User: My target is mouse mitochondrial thioredoxin, and my starting design is a 92-residue minibinder.

Target: TTFNVQDGPDFQDRVVNSETPVVVDFHAQWCGPCKILGPRLEKMVAKQHGKVVMAKVDIDDHTDLAIEYEVSAVPTVLAIKNGDVVDKFVGIKDEDQLEAFLKKLIG

Starting design: GKAADLRLLELILAEFDREAAEEGLEDSPEAEYLKRNFALDVRVRVAKGGPEDPFEILGSIDEDEFLFQPPQALENFRRAVRILRRAIRRFQ

Predicted structure:
Amino acid sequence: TTFNVQDGPDFQDRVVNSETPVVVDFHAQWCGPCKILGPRLEKMVAKQHGKVVMAKVDIDDHTDLAIEYEVSAVPTVLAIKNGDVVDKFVGIKDEDQLEAFLKKLIG
Amino acid sequence: GKAADLRLLELILAEFDREAAEEGLEDSPEAEYLKRNFALDVRVRVAKGGPEDPFEILGSIDEDEFLFQPPQALENFRRAVRILRRAIRRFQ
Repeated sequence: TTFNVQDGPDFQDRVVNSETPVVVDFHAQWCGPCKILGPRLEKMVAKQHGKVVMAKVDIDDHTDLAIEYEVSAVPTVLAIKNGDVVDKFVGIKDEDQLEAFLKKLIG
Repeated sequence: GKAADLRLLELILAEFDREAAEEGLEDSPEAEYLKRNFALDVRVRVAKGGPEDPFEILGSIDEDEFLFQPPQALENFRRAVRILRRAIRRFQ
């Protein structure tokens, strides 16, 4: 499942308090690489059959979240499990790299 | 302070825009990407009390998609980096 974060409470409820691991895709409209990574990550997440959820955060709409999580560049992807950031990458990754990232998160 | 640093950022970005326009980069996706990621980086560092110089260009900006694009995109990015470094030096 993939969703766009609406506000701080939405992020708290659907990402921080999620019982399922979440990958958080920080992106922006001006970020060409984000437009390639996002769909690619979404495809890879769908292959996990609900074992991971994808949240999308537009940093122009949610600069406070970018600051809170020290996201200093886009694209940035965070892996959050039980409310804690457990992994992170910056920049674009290919399918094999994303698969490895997700397998590590899921266990 | 933080407000002064953010005002300085605005001055640097304005200078970047002027120089980029002079070099024909005003519509370059690579220049816009660099500019906006630099601004984000500075805003995060200022807010979090990061390194001594919040305007330092960090190597944390990935060499991603446009390094694997046509050579013109890479050249545009490199030109934009030179412009940005010059703009930063102007206000230091």

How does the binder sit on the target?

Expert: Mainly through its second helix. Binder Tyr33, Arg36 and Asn37 gather around target Trp30, Cys31 and Pro33, and both Tyr33 and Asn37 hydrogen bond to the backbone of target Val74. Binder Leu40 rests on target Ser72 and Ala73, while binder Asp41 makes a backbone-to-backbone hydrogen bond with that serine.

Farther along, binder Val44, Ala47 and Lys48 cover the area around target Ile67, Glu68 and Glu70. From a loop, binder Glu65 reaches target Pro33 and Ile92. All the structures and binding effects here are computed, and only experiments could confirm them.

User: What happens if binder Glu65 goes to Val?

Expert: The design is a better predicted binder. Valine lies against target Pro33 and Ile92, just as glutamate does. Both are nonpolar, so a small hydrophobic side chain probably suits them better than a carboxylate, which is costly to shield from water. This design becomes the running best, the base and point of comparison for further substitutions.

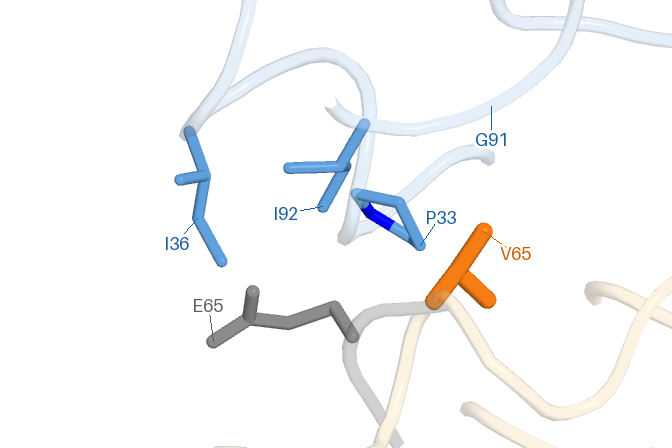
Glu65 to Val near target Pro33 and Ile92, with the old side chain gray, the new one orange and target residues blue. The close-ups each come from a single predicted structure, whose polar contacts are dashed; the discussion ignores those that don't recur across predictions.

User: What about Tyr33 to Phe?

Expert: Predicted binding is about the same, so the running best keeps tyrosine. Without the hydroxyl, the hydrogen bond to target Val74 disappears, but the ring stays against target Cys31 and Pro33 and also meets Trp30. In the binder's loop, Phe68 gains target Arg40 and Ile92, Gln69 gains target Ile36, and Val65 loses target Ile92. The hydroxyl appears dispensable when the ring remains.

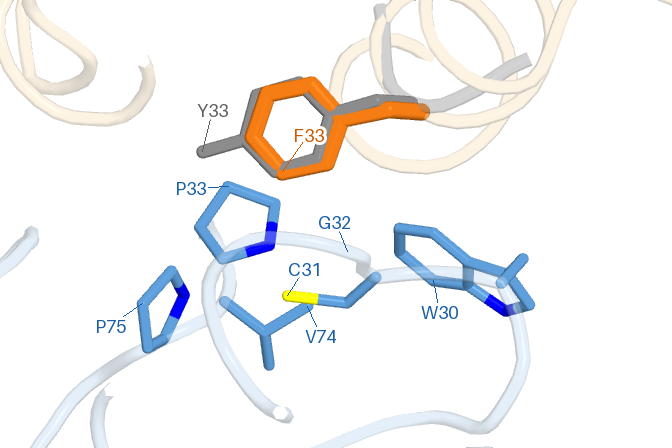
Tyr33 to Phe, with target Trp30, Cys31, Pro33 and Val74.

User: And Arg36 to Met together with Phe66 to Tyr?

Expert: This is neither a better nor a poorer predicted binder, and neither substitution is kept. Methionine takes over arginine's contact with target Trp30, suggesting that a long uncharged chain can serve there. Tyrosine only grazes target Pro33, which phenylalanine contacts more fully. Binder Glu32 also picks up target Trp30, and binder Leu40 reaches target Ile59.

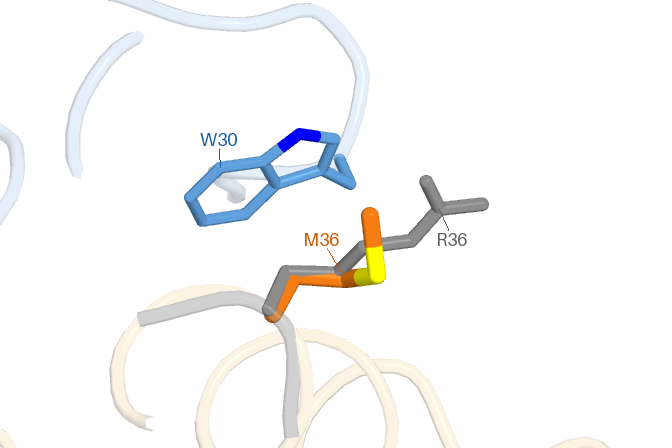
Arg36 to Met beside target Trp30.

User: How does Glu32 to Met with Val44 to Ser fare?

Expert: It makes a far poorer predicted binder. Valine touches target Ile67, Glu70 and Ser72, whereas serine retains only Ser72. Binder Ala47 loses target Ile67 as well, and binder Lys48 loses target Glu70. Met32 sits more fully against target Trp30, and Leu40 gains target Ile59, without making up the difference. Losing valine's nonpolar bulk is a plausible cause, although the two substitutions are not separated.

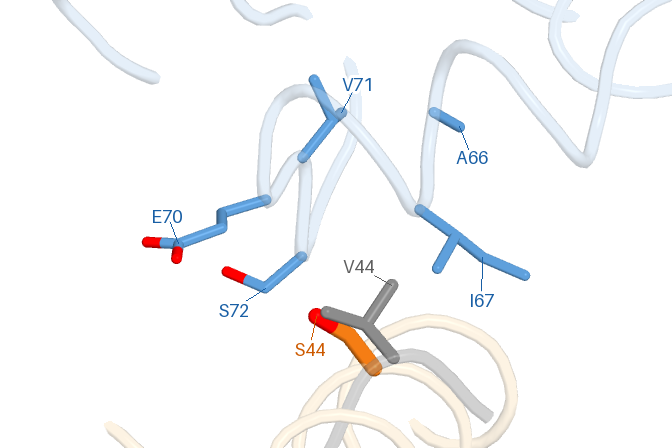
Val44 to Ser, with target Ile67, Glu70 and Ser72.

User: What does Asp41 to Asn do?

Expert: It leaves predicted binding essentially unchanged, and aspartate stays. The contact and hydrogen bond with target Ser72 persist. That bond runs between backbones, so an uncharged side chain of similar size need not disturb it. Elsewhere, binder Leu40 gains target Ile59 and binder Gln69 gains target Ile36, while binder Val65 loses target Ile92.

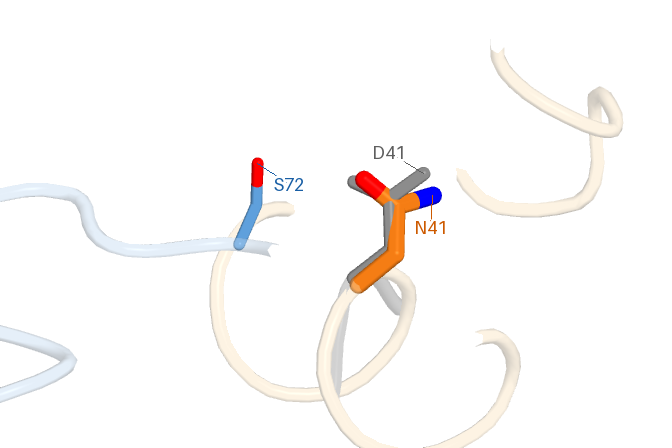
Asp41 to Asn beside target Ser72.

User: And Lys48 to Gln?

Expert: The result is a comparable predicted binder, so the running best stands. Lysine lies along target Ile67 and Glu70, and glutamine keeps only the Glu70 contact. Neither lysine's positive charge nor its reach to the isoleucine seems to contribute much.

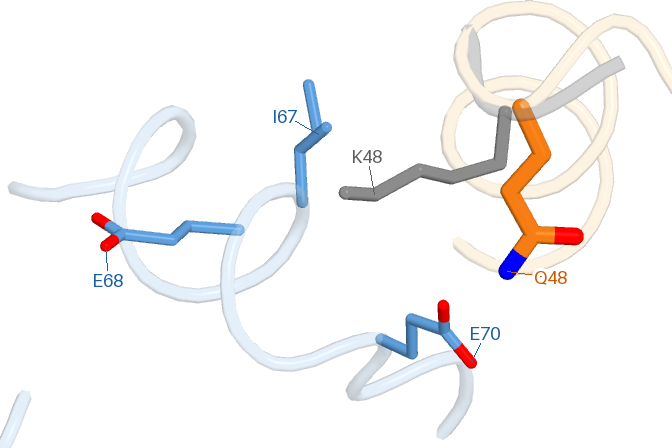
Lys48 to Gln, with target Ile67, Glu68 and Glu70.

User: What if Tyr33 to Met is combined with Asn37 to Ile?

Expert: That design is a much poorer predicted binder. Both new side chains still touch the target around Trp30, but neither can hydrogen bond to the backbone of target Val74. Binder Asp41 also loses its bond to target Ser72, and binder Ala47 and Val65 lose target Ile67 and Ile92, respectively. Nonpolar contact apparently cannot replace this set of hydrogen bonds, though each substitution's share is unknown.

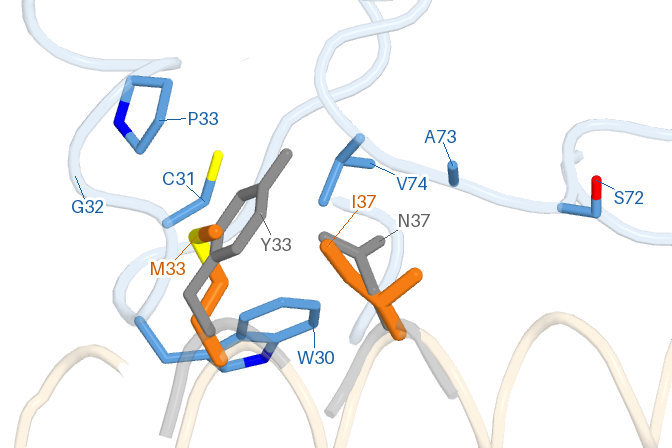
Tyr33 to Met and Asn37 to Ile, with target Trp30, Pro33, Ala73 and Val74.

User: How about Lys48 to Arg with Phe66 to Gly?

Expert: The pair gives a poorer predicted binder. Arginine keeps lysine's contacts and adds a salt bridge with target Glu70, plus hydrogen bonds to the backbone of target Ile67 and Glu68. Binder Leu40 also gains target Ile59. Glycine, however, gives up phenylalanine's contact with target Pro33, and binder Val65 loses target Ile92. The loop's lost hydrophobic contacts may outweigh the new polar ones.

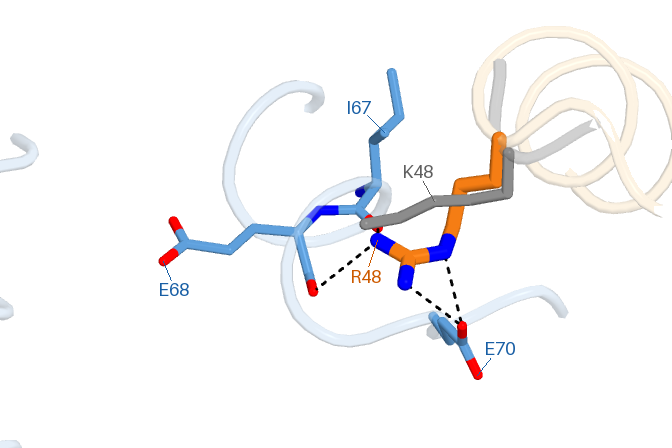
Lys48 to Arg, with target Ile67, Glu68 and Glu70.

User: What comes of Val44 to His?

Expert: A poorer predicted binder. Histidine keeps target Glu70 and Ser72 but loses Ile67. Its binder neighbors suffer too: Asp41, Ala47 and Lys48 no longer rest against target Ser72, Ile67 and Glu70, respectively. Together with the serine design, this suggests that a compact nonpolar side chain lets this stretch of helix sit close.

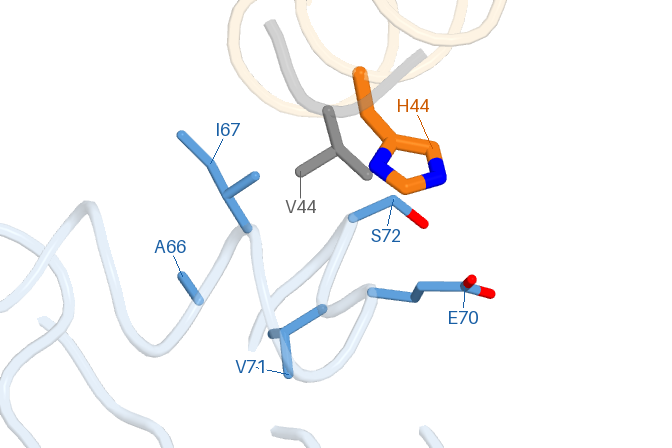
Val44 to His, with target Ile67, Glu70 and Ser72.

User: And Arg36 to Val?

Expert: This is a far poorer predicted binder. Arginine lies against target Trp30, but with valine the binder has no reliable modelled placement, so there are no new contacts to interpret. Since methionine is tolerated, the problem may be valine's short, branched shape, which offers less reach and is less favorable in a helix.

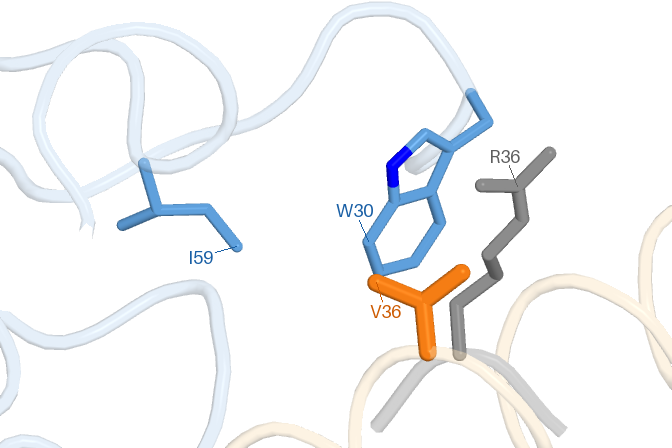
Arg36 to Val, with target Trp30 and Ile59.

User: What about Asn37 to Leu with Asp41 to Gln?

Expert: The design is a poorer predicted binder. Leucine retains target Ala73 but loses Trp30 and the hydrogen bond to Val74. Glutamine only brushes target Ser72, and the backbone bond there is gone. The helix thus loses polar anchors that probably hold it against the target's loop, and either substitution could be responsible.

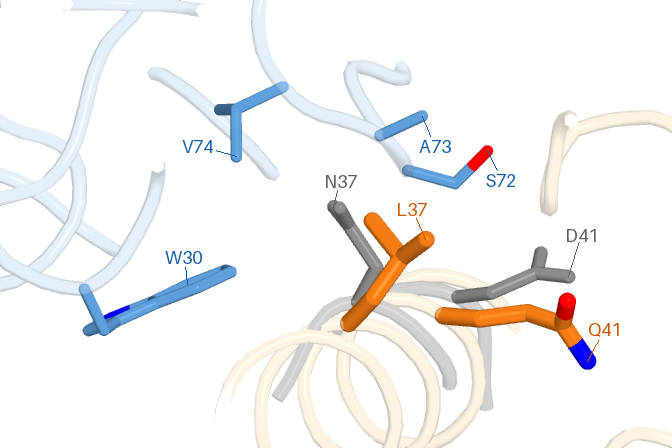
Asn37 to Leu and Asp41 to Gln, with target Trp30, Ser72, Ala73 and Val74.

User: What does Gly1 to Ser do?

Expert: Predicted binding hardly moves, and glycine stays. Neither residue makes a lasting contact with the target from this end of the binder, so the added hydroxyl has no evident partner there.

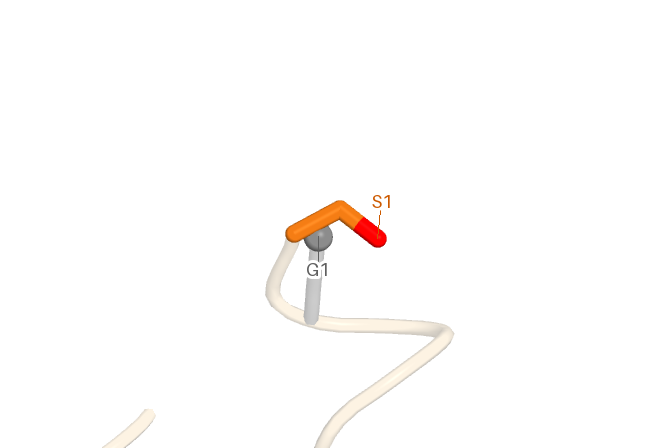
Gly1 to Ser, with no target residue close enough to be drawn.

User: How does Asn37 to Gln compare?

Expert: It yields a poorer predicted binder. Glutamine still touches target Ala73 and hydrogen bonds to Val74, but it loses Trp30. Binder Asp41 loses its backbone bond to target Ser72, and binder Phe68 replaces Val65 against target Ile92. An amide alone seems insufficient: the extra methylene may preserve one bond at the expense of the surrounding fit.

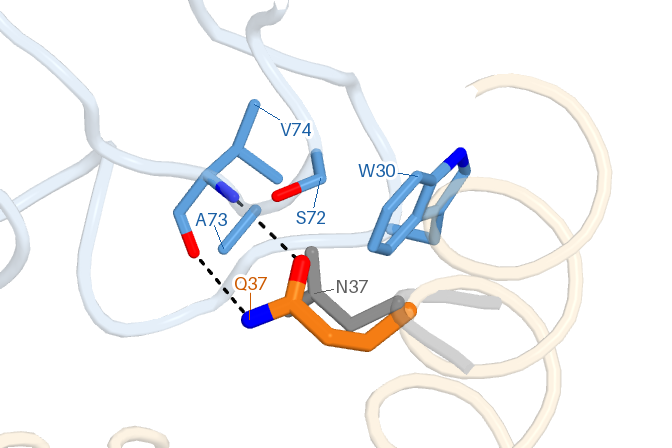
Asn37 to Gln, with target Trp30, Ser72, Ala73 and Val74.

User: And Phe68 to Gly?

Expert: That makes a better predicted binder. Neither phenylalanine in the running best nor its replacement touches the target consistently, so the contacts do not explain the gain. Glycine might let the loop settle more comfortably, but that is conjecture. The running best now carries Val65 and Gly68.

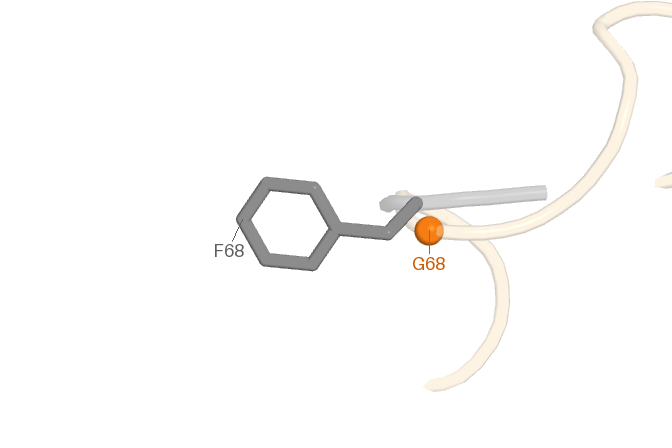
Phe68 to Gly, with no target residue near enough to show.

User: What happens with Asp41 to His and Phe66 to Ile?

Expert: Together they give a poorer predicted binder. Histidine preserves the contact and backbone bond with target Ser72, while isoleucine loses phenylalanine's hold on target Pro33. Elsewhere, binder Tyr33 gains target Trp30, binder Val44 gains target Val71, and binder Lys48 forms a salt bridge with target Glu70. Removing the ring at position 66 again coincides with a setback, but histidine cannot be ruled out as the cause.

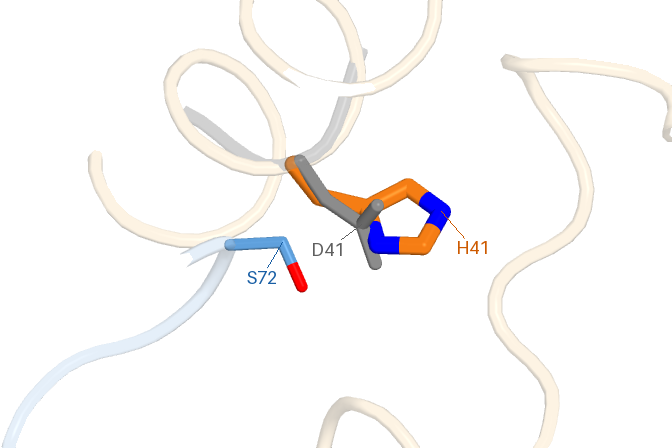
Asp41 to His beside target Ser72.

User: How about Leu40 to Ser with Asp41 to Glu?

Expert: The outcome is a much poorer predicted binder. In the running best, leucine covers target Ile59, Ser72 and Ala73, and aspartate adjoins target Ser72. The new design cannot be placed on the target with confidence. Serine would remove much of leucine's hydrophobic surface, and the longer glutamate may also fit badly, but their effects cannot be told apart.

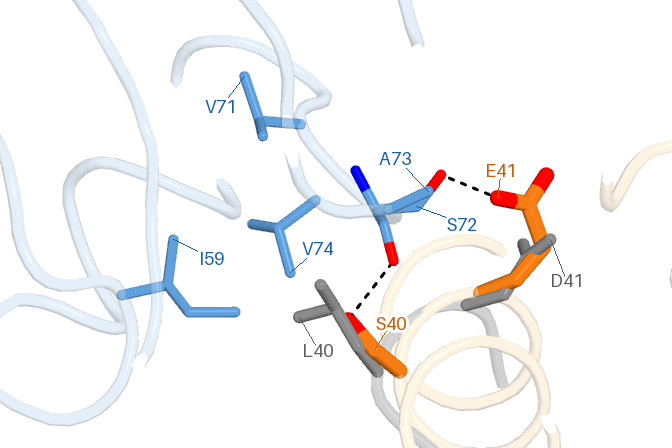
Leu40 to Ser and Asp41 to Glu, with target Ile59, Ser72 and Ala73.

User: What about Gly50 to Arg with Glu52 to Val?

Expert: This design is a better predicted binder. Neither original loop residue has a steady partner on the target, but Arg50 forms a salt bridge with target Glu70. Val52 remains out of contact, and binder Gln69 gains target Ile36. The salt bridge is an appealing explanation, although removing the negative charge at position 52 could also help. Both substitutions join the running best.

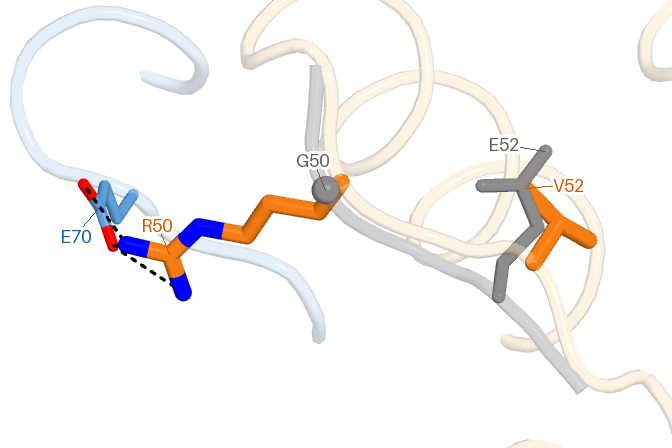
Gly50 to Arg and Glu52 to Val, with target Glu70.

User: And Tyr33 to Glu?

Expert: Glutamate makes it a far poorer predicted binder. It touches target Trp30 and Pro33 but loses Cys31 and the hydrogen bond to Val74. The binder's loop also loses ground, with Val65 leaving target Gly91 and Ile92, and Phe66 leaving target Pro33. Given that phenylalanine is tolerated, the likely trouble is trading an aromatic ring for a charge on a largely nonpolar surface.

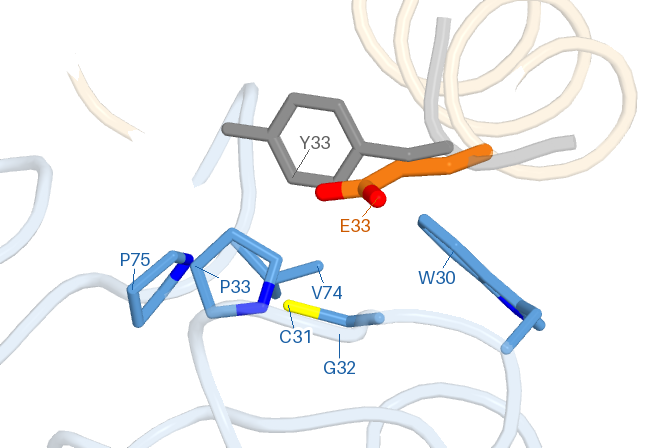
Tyr33 to Glu, with target Trp30, Cys31, Pro33 and Val74.

User: What does Arg36 to Gln do?

Expert: It gives a similar predicted binder, so arginine stays. Glutamine maintains the contact with target Trp30. Alongside methionine and valine, this suggests that a long, flexible chain beside the tryptophan matters more than a positive charge.

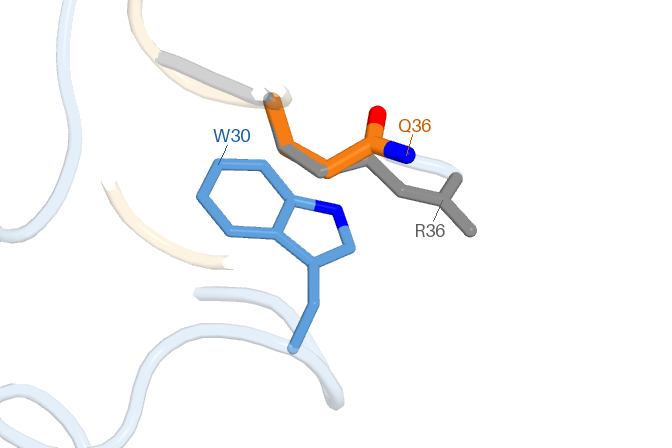
Arg36 to Gln beside target Trp30.

User: Which design is best overall?

Expert: The one combining Glu65 to Val, Phe68 to Gly, Gly50 to Arg and Glu52 to Val. It is a far better predicted binder than the start, and its interface is modelled with confidence.

Final design: GKAADLRLLELILAEFDREAAEEGLEDSPEAEYLKRNFALDVRVRVAKGRPVDPFEILGSIDEDVFLGQPPQALENFRRAVRILRRAIRRFQ

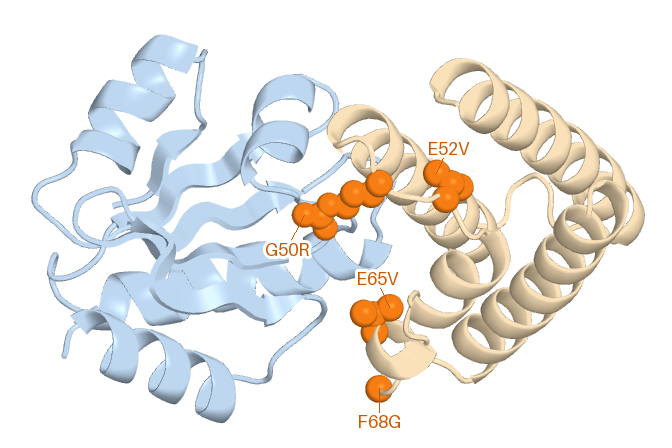
The whole final complex, with the target pale blue, the binder pale orange and side chains that differ from the start as orange spheres.

User: What does this target want from a binder?

Expert: The predictions favor a helix that covers the target's nonpolar patches while hydrogen bonding to its backbone at Ser72 and Val74. On the binder, that means an aromatic ring at 33, a long flexible side chain at 36, asparagine at 37 and a compact nonpolar residue at 44. Aspartate or asparagine serves at 41, and lysine or glutamine at 48. Leu40 looks worth keeping, though it is only changed as part of a pair.

In the binder's loops, they favor valine at 65 against target Pro33 and Ile92, glycine at 68, and probably an aromatic ring at 66. Arg50, facing target Glu70, is favored in combination with Val52.

They argue against glutamate at 33, valine at 36, glutamine at 37 and histidine at 44. Paired substitutions also caution against nonpolar residues at 37 and serine at 40 or 44. An added salt bridge does not guarantee a better predicted binder when hydrophobic contacts are lost along with it.